The target is a plant O-methyltransferase dimerisation domain-containing protein from lamiids.

Target sequence, possibly a single domain: MGPSANIQLPTQAEEERNCTYAMQLMSSSVLPVVLHSTIQLDVFEILAKDKATKLSALEIVSHMPNCKNPDAATMLDRMLYVLASYSLLDCSVVKEENGVMKRVYVLGTM

Starting nanobody, numbered sequentially along the chain: EVQLVESGGGVVQPGGSLRLSCVASRITVSDYNMAWYRQTPGNQRDWLATIQSSGNLYYADSVKGRFTVSRDNAKNTVYLQMNSLRPEDTALYYCRDRDNDYWGQGTLVTVSS

Here is the predicted structure of the unmutated complex.
Amino acid sequence: MGPSANIQLPTQAEEERNCTYAMQLMSSSVLPVVLHSTIQLDVFEILAKDKATKLSALEIVSHMPNCKNPDAATMLDRMLYVLASYSLLDCSVVKEENGVMKRVYVLGTM
Amino acid sequence: EVQLVESGGGVVQPGGSLRLSCVASRITVSDYNMAWYRQTPGNQRDWLATIQSSGNLYYADSVKGRFTVSRDNAKNTVYLQMNSLRPEDTALYYCRDRDNDYWGQGTLVTVSS
């Protein structure tokens, strides 16, 4: 997929703009796929039922029908973290009793 | 109209066991994802365990290996078997129909010497 950039012999500033544009394209590709997948899995609806409560990826998976993949919580956590980086979710880190850190999520305030 | 009634809470020593019950009316527990939560004063409710309509079981890491969720469809009841109880398990325990967002009123568990 080619970008729609005009290519001439670039200056230093044009090279920085082109790099930024390429990074935005990669980020754009990741976000739509993640957003589509999380909508299909009803992630936002699950979170909306607990608006004031932050949920871990494992708890979210526990509310999904027919989820048999043992790695589902790990995979979902990666997707939730992407959404949080775009402020669609708020992410916090909590320390469990065994000292392990866990990410928890709630719908963003937007 | 829908009611979830928890029972089985009480005072127990550390290392002890309790079994909580959640009896449902006006819904069939096997049709829905049923979950257990607990709450201490000033904190959010913490998810503990889920039994899905499919029968799949999920547990929070803090209780895995100590707590077991199950159900008895003939009695329309969901159970939480709690073993190896610790003082930090002291809380008000709630049953929830996660799909329809109904909550019980809670049953108190106190773990103290």

All structures and binding effects here are computed estimates that experiments would have to confirm.

## Trial 1

If you tried Arg98→Leu in the binder, what would you anticipate for binding?

A large predicted decline, so the starting design remains the reference, the best so far. Arg98, in CDR3, forms a salt bridge with target Asp50, hydrogen-bonds to His63 and the Ile46 backbone, and rests against Lys49 and His63. Leucine's side chain cannot make those polar bonds, and the variant has no reliable placement on the target.

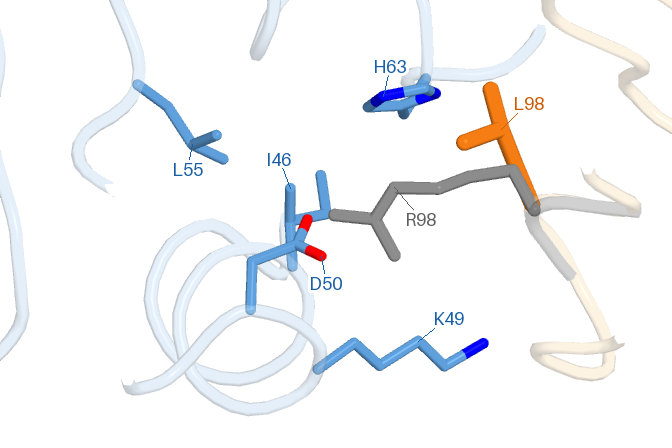
Arg98→Leu overlaid on the reference pose near target Lys49, Asp50 and His63, with the old side chain gray, the new orange and target residues blue. Only one of the repeated predictions is pictured each time, with dashes for its possible hydrogen bonds; only those that persist from model to model count as bonds in the text.

## Trial 2

How does Gln52→Phe + Arg98→Asn + Asp101→Asn alter recognition of the target?

Predicted recognition worsens sharply. Gln52, in CDR2, hydrogen-bonds to the target backbone at Ser62 and Met64, which a phenyl ring cannot do. Asparagine is shorter than Arg98 and uncharged, while Asp101 only grazed target Lys49. No clear binding arrangement emerges, and the mutations cannot be judged separately.

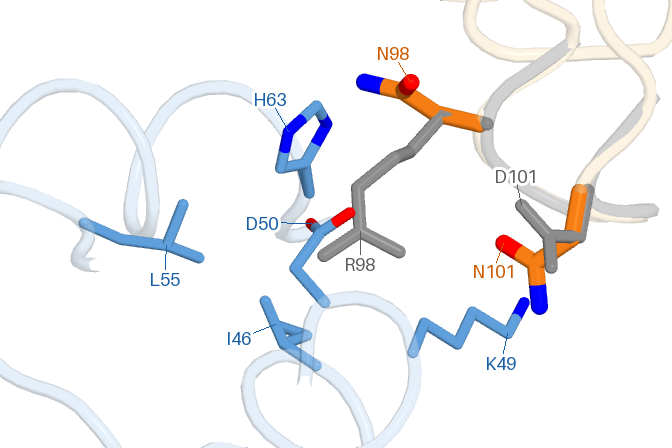
Arg98→Asn and Asp101→Asn overlaid on the reference pose near target Lys49, Asp50 and His63.

## Trial 3

How would binding shift if the binder took on Gln52→Lys + Arg98→Tyr + Asp99→Tyr?

It would likely weaken greatly. The binder gives up Gln52's amide and Arg98's salt bridge, and adds bulk at position 99, whose backbone hydrogen-bonds to target Lys49. With the resulting complex uncertain, no single mutation can be blamed.

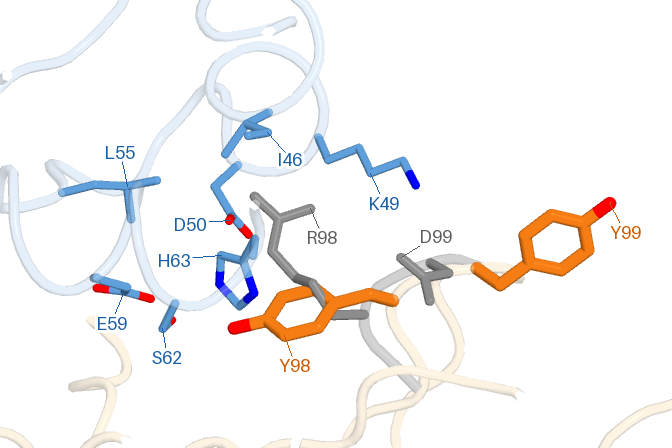
Arg98→Tyr and Asp99→Tyr overlaid on the reference pose near target Lys49, Asp50 and His63.

## Trial 4

Does Asn56→Tyr + Tyr58→Gln + Arg98→Ser leave predicted binding increased, decreased or unchanged?

Greatly decreased. Tyr58, in CDR2, lies against target Val61 and Ser62 and hydrogen-bonds to the Cys67 backbone, which Asn56 hardly reaches. Removing that ring while shortening residue 98 plausibly strips contact from both binder loops, though the variant's position is too uncertain to tell.

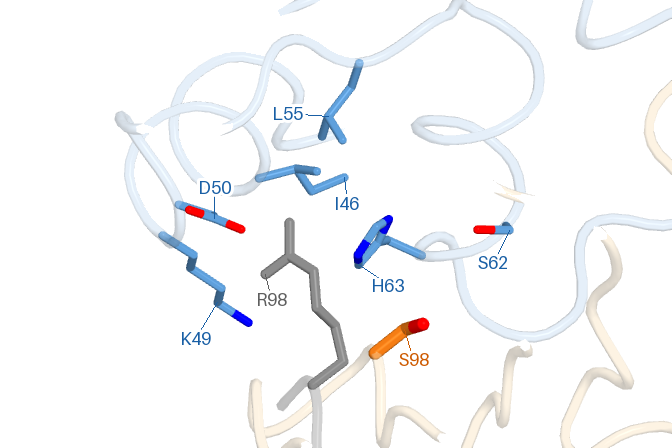
Arg98→Ser near target Lys49, Asp50 and His63.

## Trial 5

Is the Thr50→Ser + Arg98→Lys + Asn100→Arg version expected to be a better binder than the reference?

No, a much poorer one. Thr50, in CDR2, both touches and hydrogen-bonds to target Ser62; serine keeps the hydroxyl but loses the methyl. Asn100 had no lasting contact. The complex is unresolved, so keeping a positive charge at 98 is not enough in this combination.

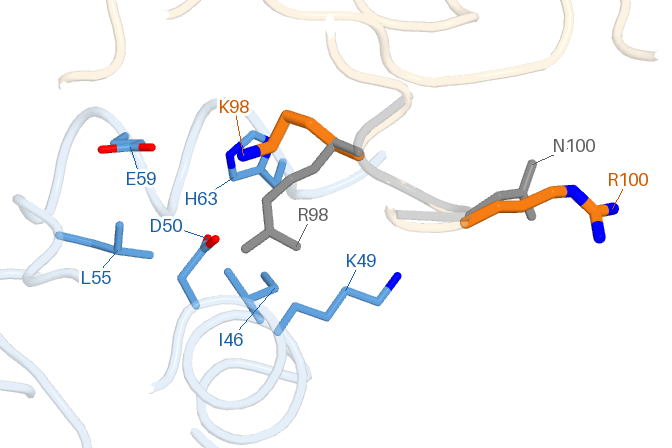
Arg98→Lys and Asn100→Arg overlaid on the reference pose near target Lys49, Asp50 and His63.

## Trial 6

Assuming the Ala35→Asn + Arg96→His variant were built, would it beat the reference?

Probably not; it is predicted to fall short. Ala35, in CDR1, makes no regular contact, but Arg96, in CDR3, pairs with target Asp50. Shorter, mostly neutral histidine is a poor substitute in a salt bridge, a possible explanation, although no dependable pose confirms it.

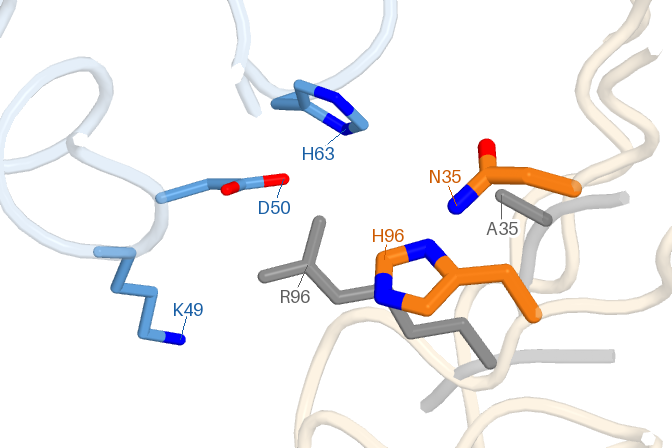
Arg96→His and Ala35→Asn near target Lys49, Asp50 and His63.

## Trial 7

What would you anticipate from Tyr58→Leu + Arg98→Asp + Asn100→Glu?

A steep decline in predicted binding. The ring against target Val61 and Ser62 disappears, and CDR3 gains negative charge, including where Arg98 paired with target Asp50. Repulsion is plausible, but how this variant sits remains unclear.

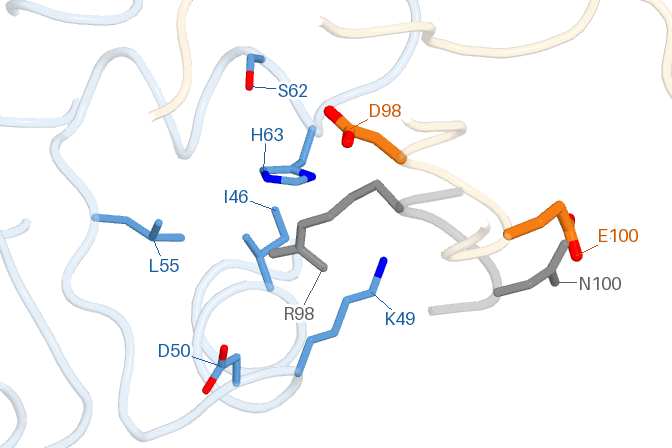
Arg98→Asp and Asn100→Glu near target Lys49, Asp50 and His63.

## Trial 8

How does Ala35→Gly + Gln52→Leu affect recognition?

It worsens markedly in the prediction, with no convincing fit. Leucine is close to glutamine in size but cannot hydrogen-bond to the target backbone at Ser62 and Met64. Glycine may also loosen the binder, so the cause is not isolated.

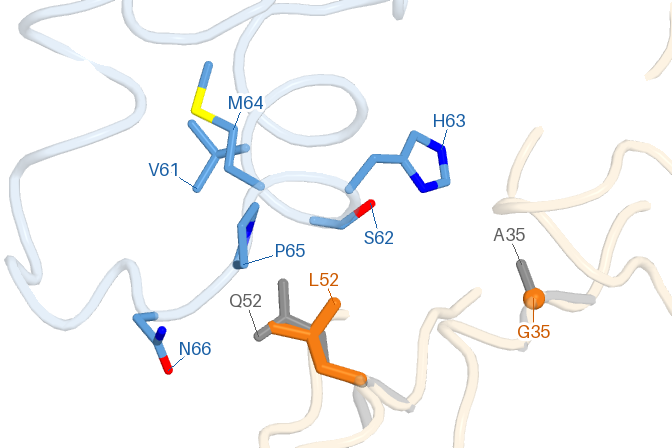
Gln52→Leu and Ala35→Gly overlaid on the reference pose near target Ser62, His63 and Met64.

## Trial 9

Which way would binding move with Gln52→Pro + Asp99→Asn + Asn100→Ser?

It would likely become far weaker. Proline removes the amide that reaches target Ser62 and Met64 and constrains the CDR2 backbone. The other mutations look milder, since binder residue 99 bonds through its backbone and 100 has no stable partner, but the pose is too doubtful to separate them.

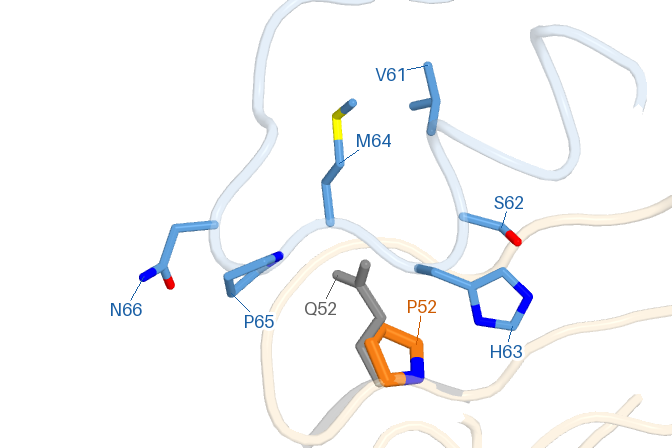
Gln52→Pro near target Ser62, Met64 and Pro65.

## Trial 10

Is predicted binding increased, decreased or unchanged by Arg98→Met?

Increased, and this becomes the reference. Met98 still rests on target His63 and now hydrogen-bonds through its backbone to Lys49. Elsewhere, binder Tyr37 meets target Glu59, while binder Asp101 comes near the like-charged Asp50.

Arginine's salt bridge and side-chain hydrogen bonds prove dispensable, perhaps because its charge sat unfavorably beside target Lys49. Neutrality alone cannot explain the gain, given leucine's result; unbranched, flexible methionine may simply fit better.

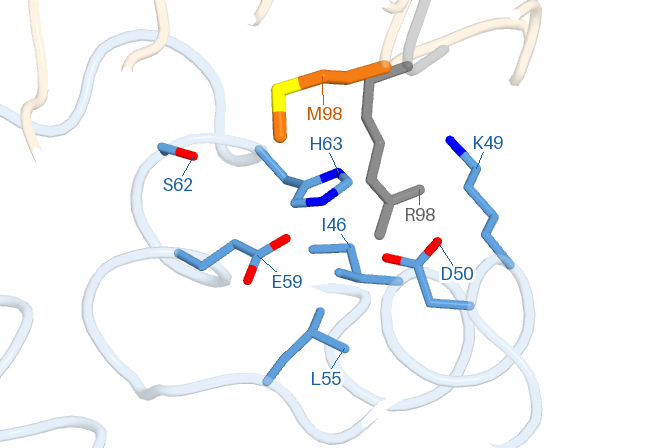
Arg98→Met near target Lys49, Asp50 and His63.

## Trial 11

Does Thr50→Ser + Tyr58→Ser + Arg96→Leu make a better binder than the reference?

No, it is predicted to be far poorer. The serines offer less surface to the target helix at Val61 and Ser62, and leucine cannot replace Arg96's salt bridge to target Asp50. Any of these losses could explain why no trustworthy complex appears.

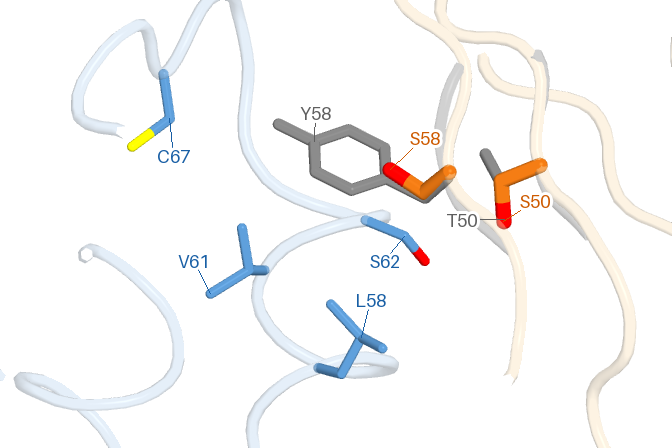
Tyr58→Ser and Thr50→Ser overlaid on the reference pose near target Val61, Ser62 and Cys67.

## Trial 12

If built, would Asn33→His + Gln52→His + Asp99→Tyr outdo the reference?

Probably not; predicted binding falls far short. Asn33, in CDR1, and Gln52 hydrogen-bond to the target backbone from Ser62 to Met64. Rigid histidine rings may miss that geometry, and Tyr99 adds bulk near target Lys49. Without a settled pose, these remain guesses.

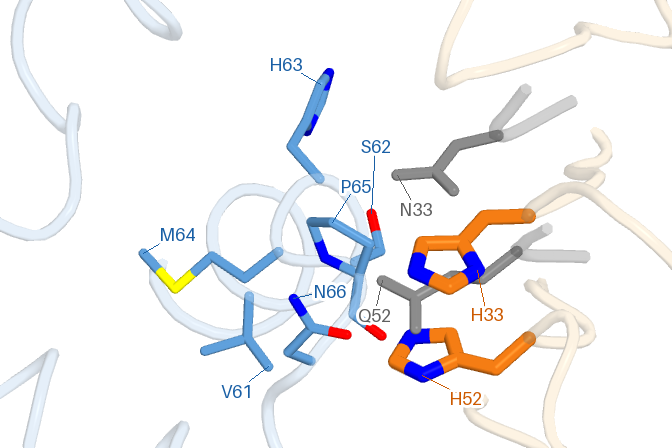
Gln52→His and Asn33→His near target Ser62, His63 and Met64.

## Trial 13

If you tried Thr50→Val + Ser54→Ala + Tyr58→Arg, what would you expect?

A decline in predicted binding. Valine mimics threonine's shape but cannot hydrogen-bond to target Ser62, and arginine puts a charge where a ring covered target Val61. Ser54 only brushed target Asn66. The variant's placement is unreliable, leaving the cause open.

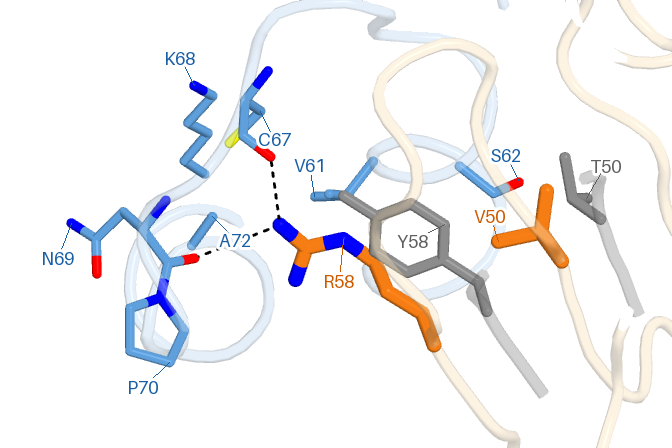
Tyr58→Arg and Thr50→Val near target Val61, Ser62 and Lys68.

## Trial 14

How does Tyr58→Phe + Met98→Tyr + Asp99→Glu change recognition?

Predicted recognition improves, and all three carry into the new reference. Phe58 loses the hydrogen bond to target Cys67 but still covers Val61 and Ser62, suggesting the ring matters more than the hydroxyl. Tyr98 lies against target Lys49 as well as His63, and both it and Glu99 retain backbone hydrogen bonds to Lys49. Binder Asp101 now also touches that lysine, while Tyr37 leaves target Glu59.

No mutation earns sole credit, but Tyr98's presence here suggests that trial 3 suffered from its other mutations.

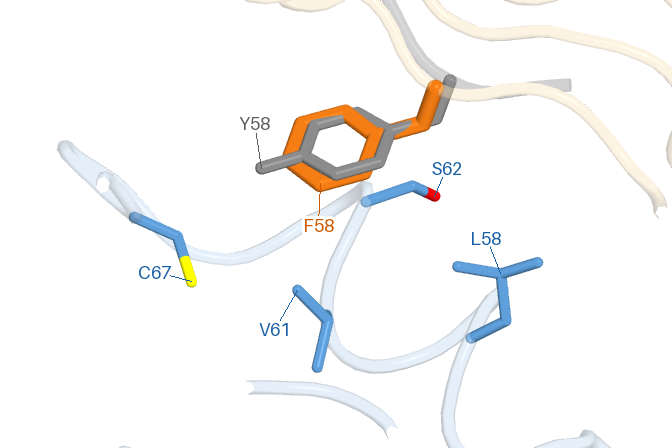
Tyr58→Phe near target Val61, Ser62 and Cys67.

## Trial 15

How would binding respond to Ala35→Thr + Ser54→Asp?

It would probably strengthen, and the pair joins the reference. Neither old residue held a steady contact. Now Asp54, in CDR2, forms a salt bridge with Lys68 in a target loop, and Thr35 skims target His63. Binder framework residue Gln44 also meets target Thr53 and hydrogen-bonds to the Lys54 backbone. The new charge pair is an appealing explanation, though untested alone.

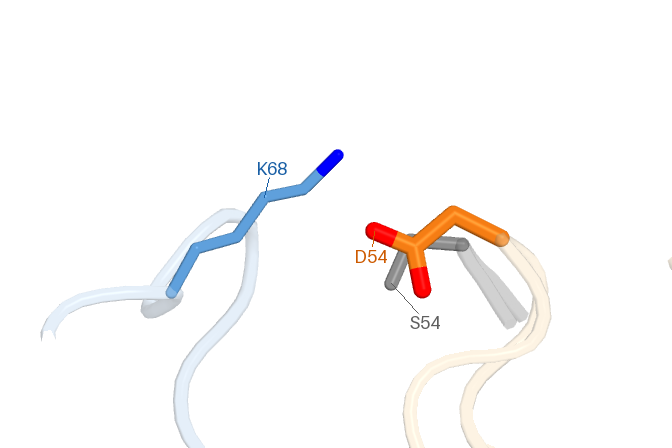
Ser54→Asp beside target Lys68.

## Trial 16

Would you classify predicted binding after Asp101→Trp as increased, decreased or unchanged?

Decreased, by a large margin. Trp101 keeps the contact with target Lys49 and adds Asp50. Binder Tyr37 gains a hydrogen bond to target Glu59, and binder Asn56 meets target Lys68. However, Asp54 loses its salt bridge to that lysine, and Tyr98 trades its backbone bond to target Lys49 for a bond to the Ile46 backbone. The bulky ring may shift the whole binder, and it removes a negative charge that could suit Lys49.

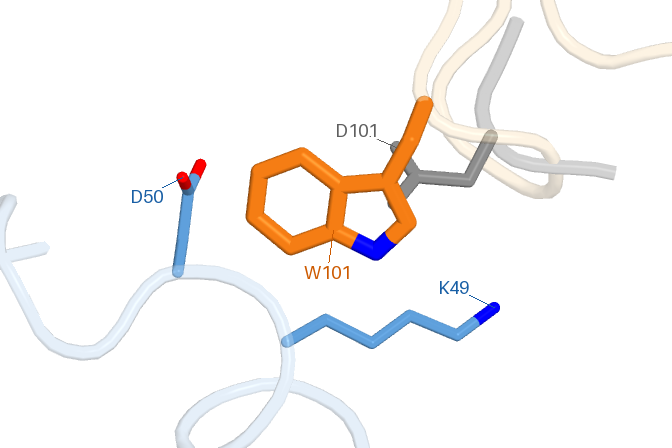
Asp101→Trp near target Lys49 and Asp50.

## Trial 17

Is the Asn33→Ser + Tyr59→Phe + Glu99→Asp version predicted to bind better than the reference?

Yes, and it becomes the reference. Asn33 by now only brushes target Ser62 and His63, and serine brushes just Ser62. Binder residue 59 stays marginal to target Leu58, and the restored Asp99 keeps the backbone bond to target Lys49. These nearly unchanged contacts do not explain the gain.

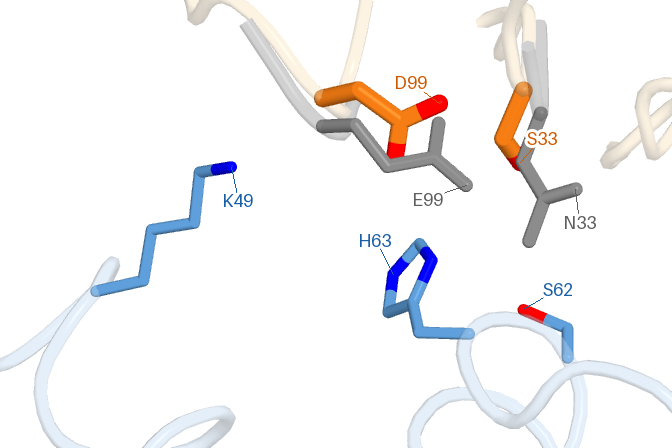
Glu99→Asp and Asn33→Ser near target Lys49, Ser62 and His63.

## Trial 18

Were the Val29→Ile variant built, would it beat the reference?

Probably not; they are predicted to be about even, so Val29 stays. Neither side chain at this CDR1 position makes sustained contact with the target, which fits the lack of effect.

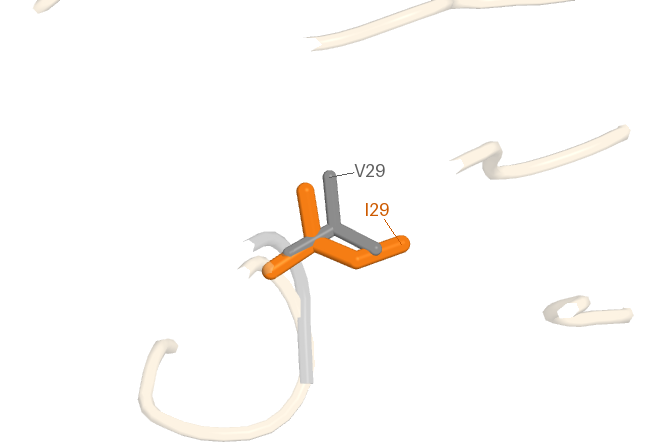
Val29→Ile, with no target residue close enough to be drawn.

## What the predictions favor

The best design comes from trial 17 and carries Asn33→Ser + Ala35→Thr + Ser54→Asp + Tyr58→Phe + Tyr59→Phe + Arg98→Tyr. It is predicted to bind far better than the start, with a confidently modelled interface.

Final sequence: EVQLVESGGGVVQPGGSLRLSCVASRITVSDYSMTWYRQTPGNQRDWLATIQSDGNLFFADSVKGRFTVSRDNAKNTVYLQMNSLRPEDTALYYCRDYDNDYWGQGTLVTVSS

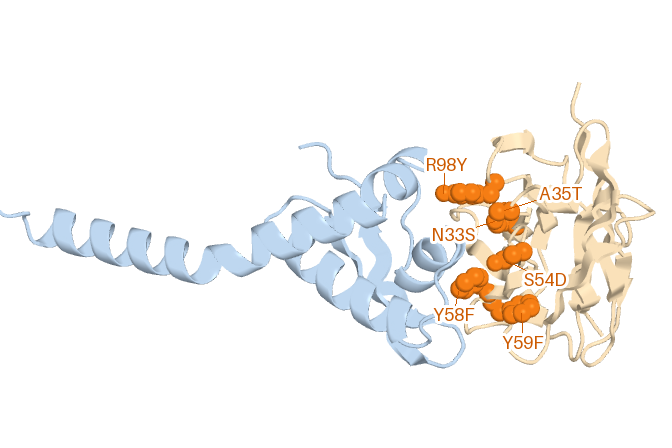
The final complex, with the target pale blue, the binder pale orange and side chains that differ from the start as orange spheres.

Along the target helix from Leu58 to His63, the predictions favor aromatic cover from binder Trp47 and Phe58, a small hydroxyl-bearing Thr50 against target Ser62, and Gln52's amide reaching the target backbone. Every variant replacing Gln52, Thr50 or Arg96, or removing the ring at 58, fares worse, though always with other mutations present.

Near target Lys49 and His63, they favor methionine or tyrosine at binder position 98, with backbone hydrogen bonds from 98 and 99 to the lysine. Complementary charges flank the site: binder Arg96 with target Asp50, and binder Asp54 with target Lys68.

The clearest things to avoid are leucine at binder position 98 and tryptophan at 101, each sharply unfavorable alone. Extra contacts appear to be worth little if they displace the polar pairings already in place.